The site on this target, an Activator of Hsp90 ATPase homologue 1/2-like C-terminal domain-containing protein from the Microgenomates group, posed a problem of mixed chemistry. Aromatic and aliphatic side chains lay among glycines and charged residues, so a binder had to cover nonpolar surface while accommodating the polar groups around it. All structures and outcomes here were computed, and none was tested by experiment.

Target sequence: MRQTYLINSPISKVWKALVDPKQIDAWGGGPSKMSDEVGFKFTLWGSQIFGKNLLVSKHKKLVQEWWSGKDRWDEPSTTTFSLSEENGKTKLELVHENVPEKNAKDINSGWKDFYLGPLKQLLEQK

Starting nanobody: QVQLVESGGGLVQPGRSLRLSCAASGYIFDFEPGAWYRQAPGKQRELVASIGGDRPLRYADSVKGRFTISRDNGKNTVYLQMNSLKPEDTAVYYCNVQWQGYWGQGTQVTVSS

In silico complex, binder last:
């Protein structure tokens, strides 16, 4: 699945909102464990979402192995966050692959409702 | 077996308030995301409000300032306080927990003079 967000905030702040536990907690993804290091095993909402950083290109791209804690999938899903500048704002593109078909609709809606929507909201509050 | 049961809906006049409850059984709330959604006849289901562990995350623009989402993990319940109700708030309201992993059956809210 693919989603695109245009965020009225600098790339560096959008990046921090993805990888800094204090920022994650502030937009509502906490309690969280996260970093900007490859191989780091992260958790969000306690342990409700968890995974591992696969690729970290500061301010450009974050690739993660990604699991929902309640439904053990046969294989991990993969999330890719890609950042670029667009007209003084940050364009964030999400690609989420290998989500079981039965979960795909709910996972897709939840990105807006629980994750990237709240993230955008936090960063645009000034 | 997980069950979510919504309650508190009904028929009310514009300007009045309702409080929806979503009680879970077979599942113990912790930090998972929760939400209220609504669906009016002939429309797509829409987010009303979402909540993280113990803090609201989002409100739909149409309800911001009028509705409040909350939760009480001791009672294993998610709430929606709906103030200043308008006819356009008429819908079936659905509770969701764990990133839309579990859904209730819905409760009807009708706002009419």

Numbering is sequential along each chain and follows no antibody scheme. Every replacement was made in the binder, and each trial was built on and compared with the best design so far, called the reference. Initially, binder W99 in CDR3 lay against target W45, I49, W66, I107, G110, W111, F114 and Y115, with CDR1 and CDR2 contacting the surrounding surface.

## Trial 1

Replacing E with D at position 32, in CDR1, was predicted to weaken binding. The shorter acid kept its contact with target Q48, adding a hydrogen bond to it and a salt bridge to target K70. These favorable-looking contacts did not explain the loss, and the starting design remained the reference.

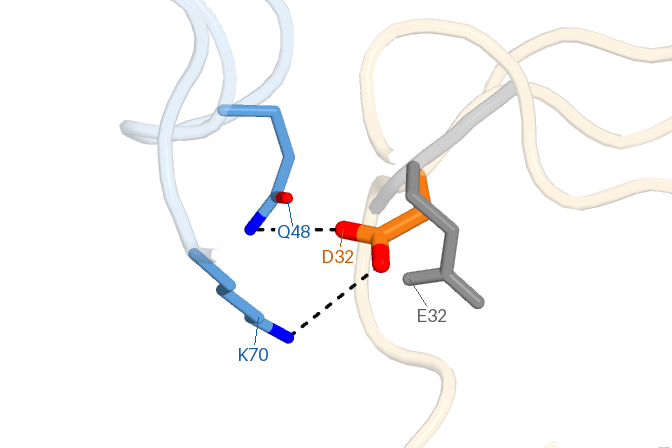
E to D at position 32 is shown beside target Q48 and K70, with the old side chain gray, the new one orange and target residues blue. Here and below, any dashes link polar atoms that lie close in one sampled model; the discussion ignores those that don't recur across predictions.

## Trial 2

Y to H at position 27, F to L at 31, P to Y at 33 and G to D at 53 together gave a large predicted loss. The binder adopted a different pose. Its position 27 left target K70, position 31 left target P31 and W45, and position 53 made no lasting contact. Binder Y33 reached target G30, P31 and W45 but gave up F114. Reduced nonpolar packing by CDR1 may have contributed.

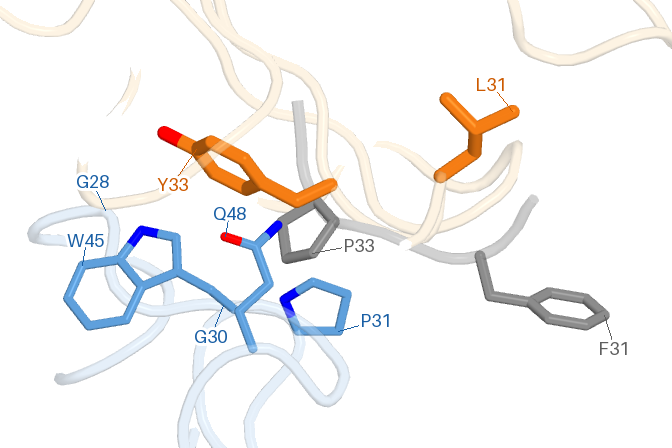
P to Y at 33 and F to L at 31 appear near target G30, P31 and W45, with the old binder laid onto the new pose.

## Trial 3

G to L at position 34, S to W at 50, L to E at 57 and Q to E at 98 were predicted to be severely damaging. No reliable pose emerged. In the reference, binder S50 had hydrogen-bonded to the backbone of target D113, and binder L57 had rested on target G28, F114 and P118. Added bulk or charge plausibly suited these places poorly, though no replacement was isolated.

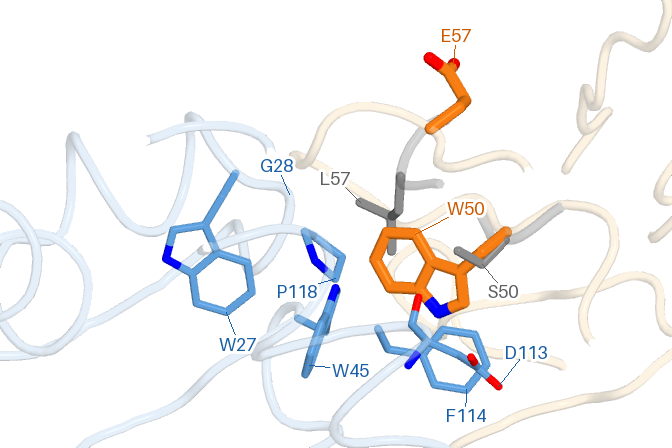
L to E at 57 and S to W at 50 appear near target D113, F114 and P118, with the variant laid onto the earlier pose.

## Trial 4

Q to V at position 98, in CDR3, was predicted to be damaging. The residue moved from target K70 to F114, a reasonable partner for valine. However, binder F31 lost target W45, and binder Y37 and S50 lost contacts with target D113. New hydrogen bonds to target S68 and Q48 apparently did not compensate.

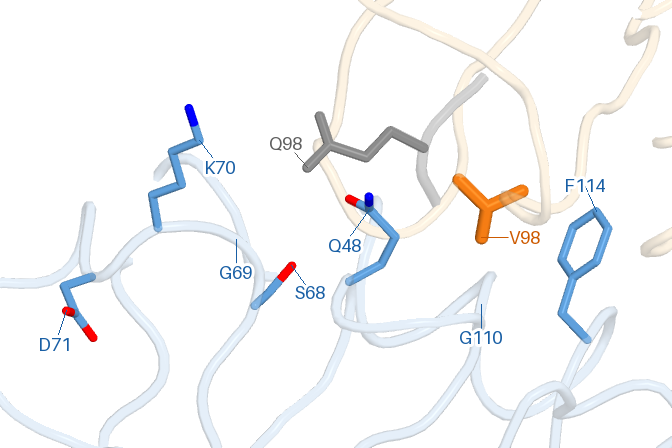
Q to V at 98 is shown with target Q48, K70 and F114.

## Trial 5

A large predicted loss followed P to G at position 33. The binder's proline had lain against target W45 and F114, and without it the complex could not be modelled with confidence. Glycine probably left those rings uncovered and made CDR1 more flexible.

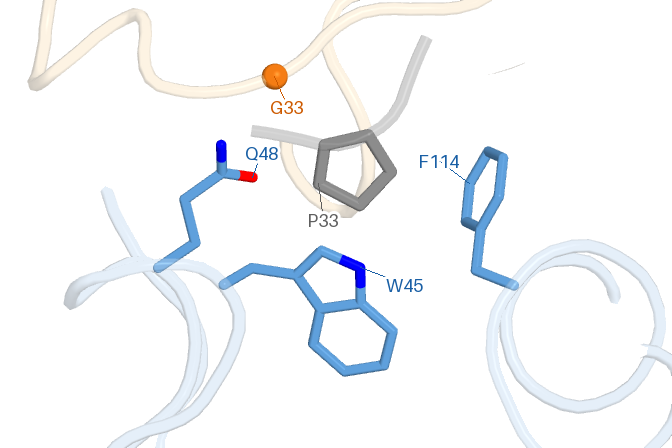
P to G at 33 is shown with target W45, Q48 and F114.

## Trial 6

F to D at position 31, E to D at 32, P to L at 33 and Q to V at 98 were jointly predicted to strengthen binding, and this variant became the reference. The pose shifted. Binder L33 covered target W45 and F114, binder V98 also met F114, and both hydrogen-bonded through their backbones to target Q48. Binder D31 retained target P31 but not W45.

Target K70 now formed salt bridges with binder D30 and D32 and a hydrogen bond with the backbone of binder I28. In the framework, Y37 and L47 left target D113, with L47 moving to target F114. The replacements at 32 and 98 had each been unfavorable alone, so their effect seemed to depend on the accompanying changes.

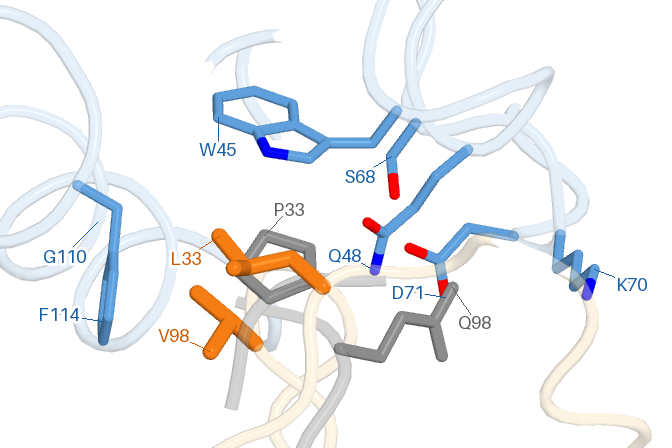
Q to V at 98 and P to L at 33 are shown with target W45, Q48, K70 and F114.

## Trial 7

F to D at position 29 was predicted to weaken binding greatly. Binder F29 had only grazed target K70, yet the variant had no dependable pose. The ring may have supported the shape of CDR1, and another acid beside binder D30, D31 and D32 may have strained the loop.

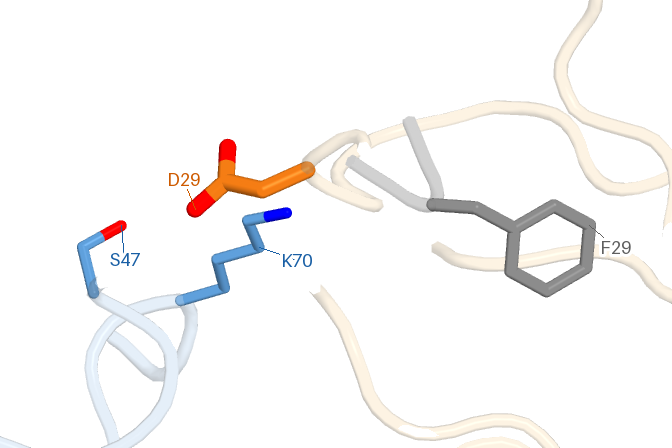
F to D at 29 appears near target S47 and K70, with the variant laid onto the earlier pose.

## Trial 8

Combining L to R at position 33, S to N at 50, G to K at 53 and W to D at 99 produced a large predicted loss. The binder could not be placed with confidence. Its L33 and W99 had covered much of the target's nonpolar surface, where charged groups would be costly to bury. This was a likely cause, although the replacements were not separated.

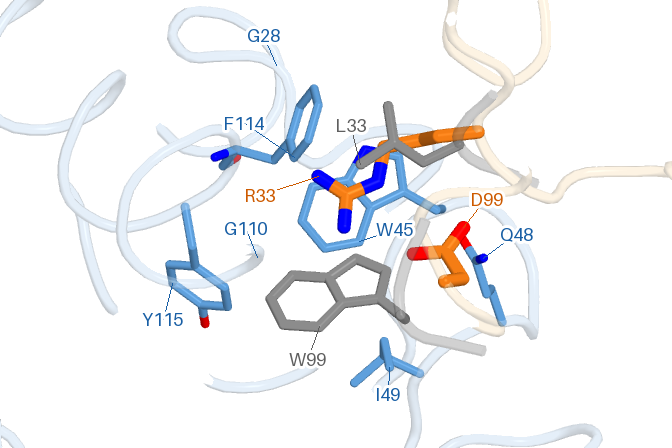
W to D at 99 and L to R at 33 appear near target W45, I49, F114 and Y115, with the variant laid onto the earlier pose.

## Trial 9

G to P at position 53, in CDR2, was predicted to be tolerated, and the reference was kept. Glycine had brushed target G30 and P31, whereas proline packed against target P31 and W45. Binder Y37 regained its hydrogen bond to target D113, but binder D31 lost target P31 and binder Q100 lost target Q48. The changes appeared to cancel.

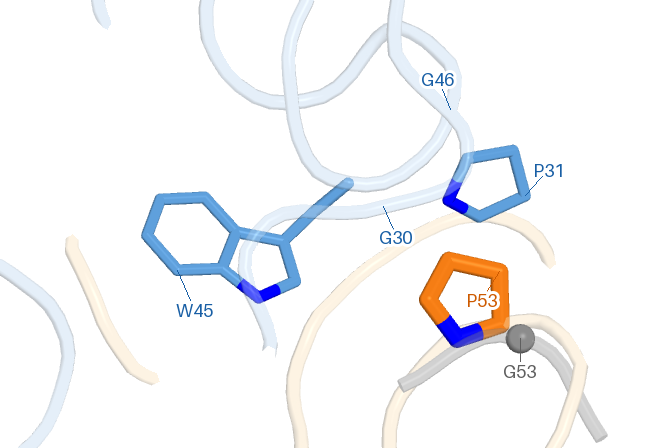
G to P at 53 is shown with target G30, P31 and W45.

## Trial 10

Y to I at position 27, F to V at 29, D to T at 30 and Y to E at 102 were predicted to be strongly damaging. Binder I27 and V29 both contacted target K70, but the salt bridges from positions 30 and 32 disappeared. Binder E102 also sat near the like-charged target D71. Poorer electrostatics may have outweighed the added packing.

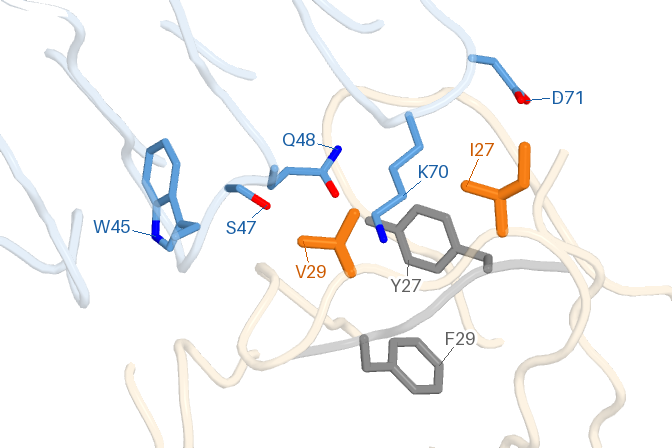
F to V at 29 and Y to I at 27 appear near target S47, Q48 and K70, with the old binder laid onto the new pose.

## Trial 11

The predicted loss was large for F to S at position 29, D to N at 30, D to N at 31 and L to T at 57. Neutral N30 lost the salt bridge to target K70, and T57 no longer reached target G28. Binder N31 gained a backbone hydrogen bond to target Q48, while binder L33 and V98 lost theirs. Removing charge and nonpolar bulk together may have unsettled CDR1.

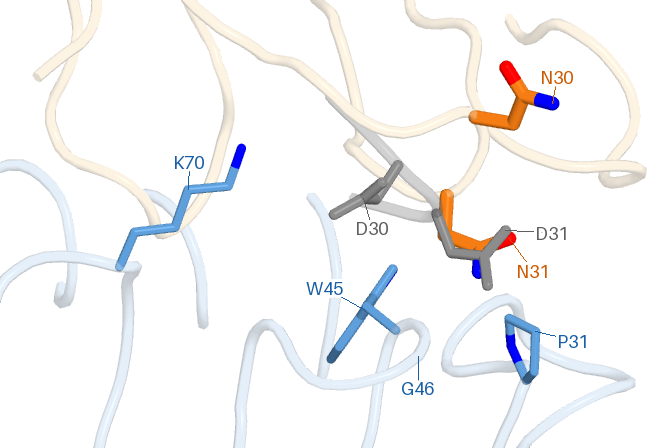
D to N at 31 and at 30 is shown with target P31, W45 and K70.

## Trial 12

V to I at position 98 was predicted to weaken binding sharply. Isoleucine preserved the packing on target F114 and the backbone hydrogen bond to target Q48. Binder S50 lost target F114, while the backbone of binder W99 gained a hydrogen bond to target S68. These small changes did not account for the result, though the extra carbon may have crowded the site.

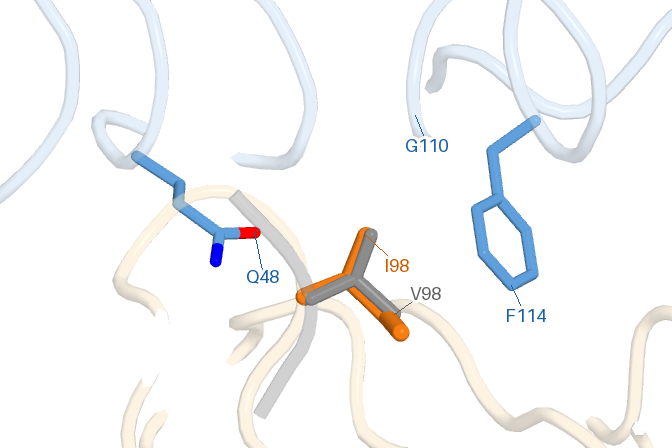
V to I at 98 is shown with target Q48, G110 and F114.

## Trial 13

Y to W at position 27, D to H at 30, G to A at 52 and V to Y at 98 brought a large predicted loss. Binder W27 stayed against target K70, but that lysine lost its salt bridges. Binder Y98 touched target Q48 without the former hydrogen bond, and it and binder L47 left target F114. Renewed contacts with target D113 were apparently insufficient.

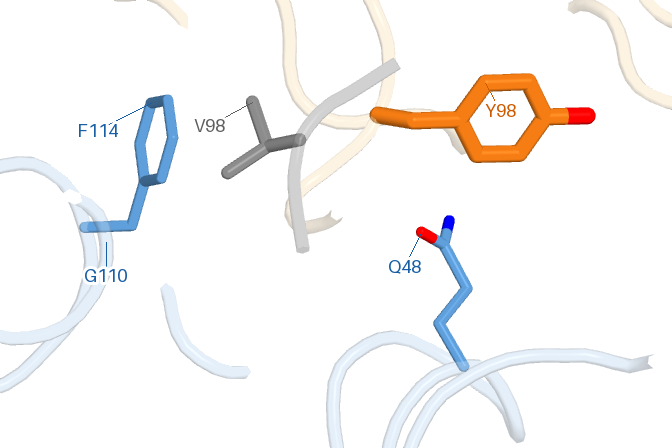
V to Y at 98 is shown with target Q48, G110 and F114.

## Trial 14

R to Q at position 55, in CDR2, was predicted to be neutral, leaving the reference unchanged. The arginine's hydrogen bond to the backbone of target D25 vanished and glutamine formed no substitute, suggesting that this bond contributed little.

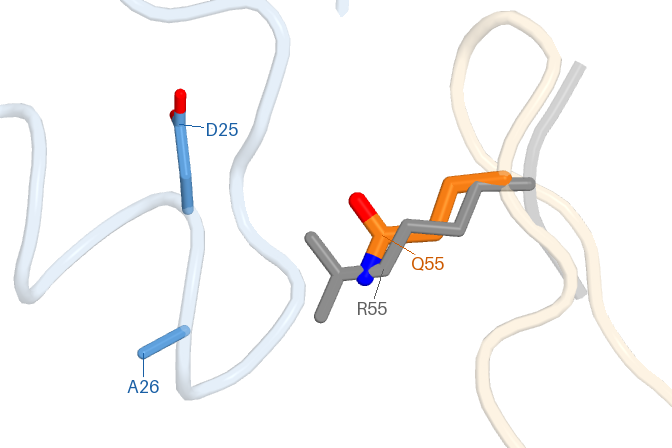
R to Q at 55 is shown with target D25 and A26.

## Trial 15

D to M at position 30, L to F at 33, R to Q at 58 and Q to M at 100 were predicted to be highly damaging. Binder M30 lost the salt bridge to target K70, and binder F33 kept target W45 but not F114. Binder M100 traded hydrogen bonds with target Q48 and S68 for packing on G69 and K70, while binder Q58 still bonded to the backbone of target D113. Nonpolar side chains seemed poor substitutes along this polar edge.

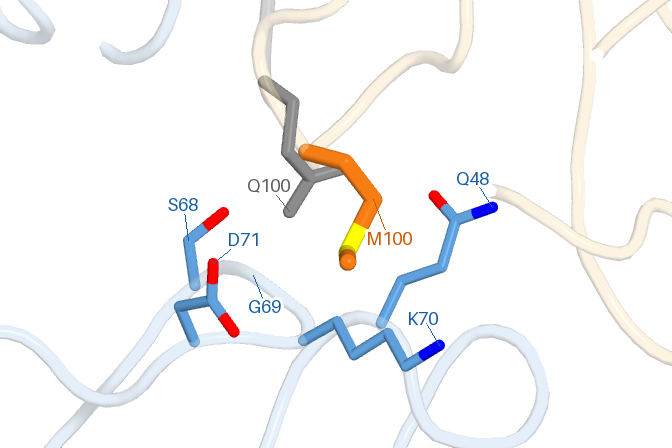
Q to M at 100 is shown with target Q48, S68, G69 and K70.

## Trial 16

D to R at position 30, D to L at 32, G to E at 52 and R to S at 58 were predicted to weaken binding substantially. The pose shifted, and target K70 lost its acidic partners, one of them now a positively charged residue. Binder E52 only skimmed target G30, P31 and W45, and binder S58 lost the backbone of target D113. The loss of charge pairing probably contributed.

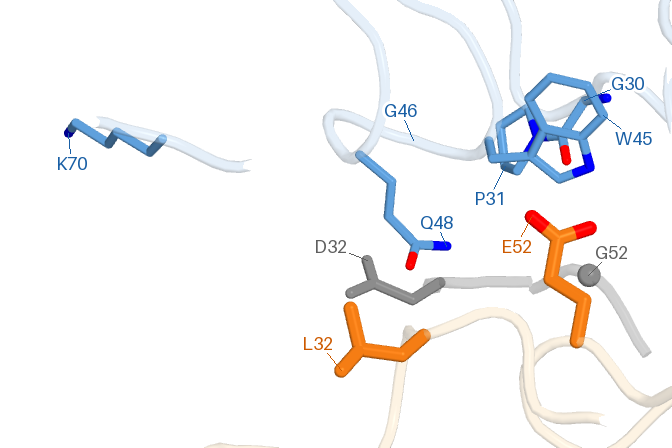
D to L at 32 and G to E at 52 are shown with target P31, W45, Q48 and K70.

## Trial 17

G to V at position 34, in CDR1, was predicted to be advantageous and was carried forward. Neither residue made a persistent target contact. Binder S50 lost target F114, and binder V98 lost its hydrogen bond to target Q48, so the contacts did not explain the gain. Valine may have stiffened the backbone next to binder L33.

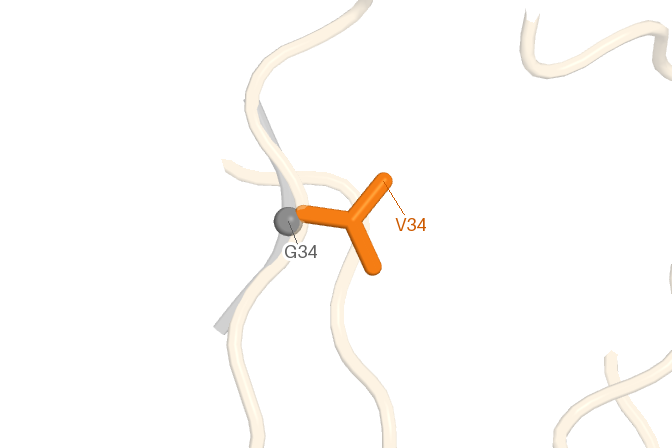
G to V at 34 is shown, with no target residue close enough to be drawn.

## The resulting design and the site's preferences

The variant from trial 17 was the best overall, with a confidently modelled interface and a large predicted gain over the start. It carried D31, D32, L33, V34 and V98.

Final nanobody: QVQLVESGGGLVQPGRSLRLSCAASGYIFDDDLVAWYRQAPGKQRELVASIGGDRPLRYADSVKGRFTISRDNGKNTVYLQMNSLKPEDTAVYYCNVVWQGYWGQGTQVTVSS

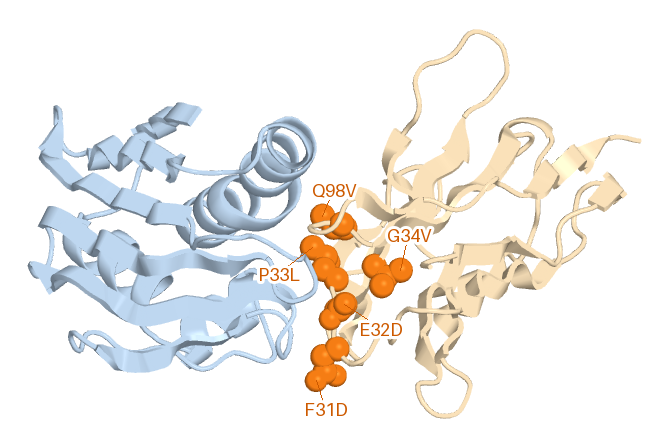
The final complex is shown with the target pale blue, the binder pale orange and the side chains that differ from the start as orange spheres.

The predictions favored a nonpolar center, with a large aromatic at binder position 99 among target W45, I49, W66, I107, W111 and Y115. Beside it, leucine at binder position 33 covered target W45 and F114, and valine at 98 met F114, although that valine was favored only alongside the CDR1 changes. At the polar edge, the preferred designs paired binder D30 and D32 with target K70, and binder Q100 with target Q48 and S68. Binder F29 and V34 appeared valuable despite little or no contact, whereas positions 53 and 55 each tolerated a replacement.

The predictions disfavored glycine at binder position 33, an acid at 29 and anything larger than valine at 98 in the shifted pose. Variants that put charge into the nonpolar center or removed the acids facing target K70 also fared poorly, although those replacements were only tried in combination.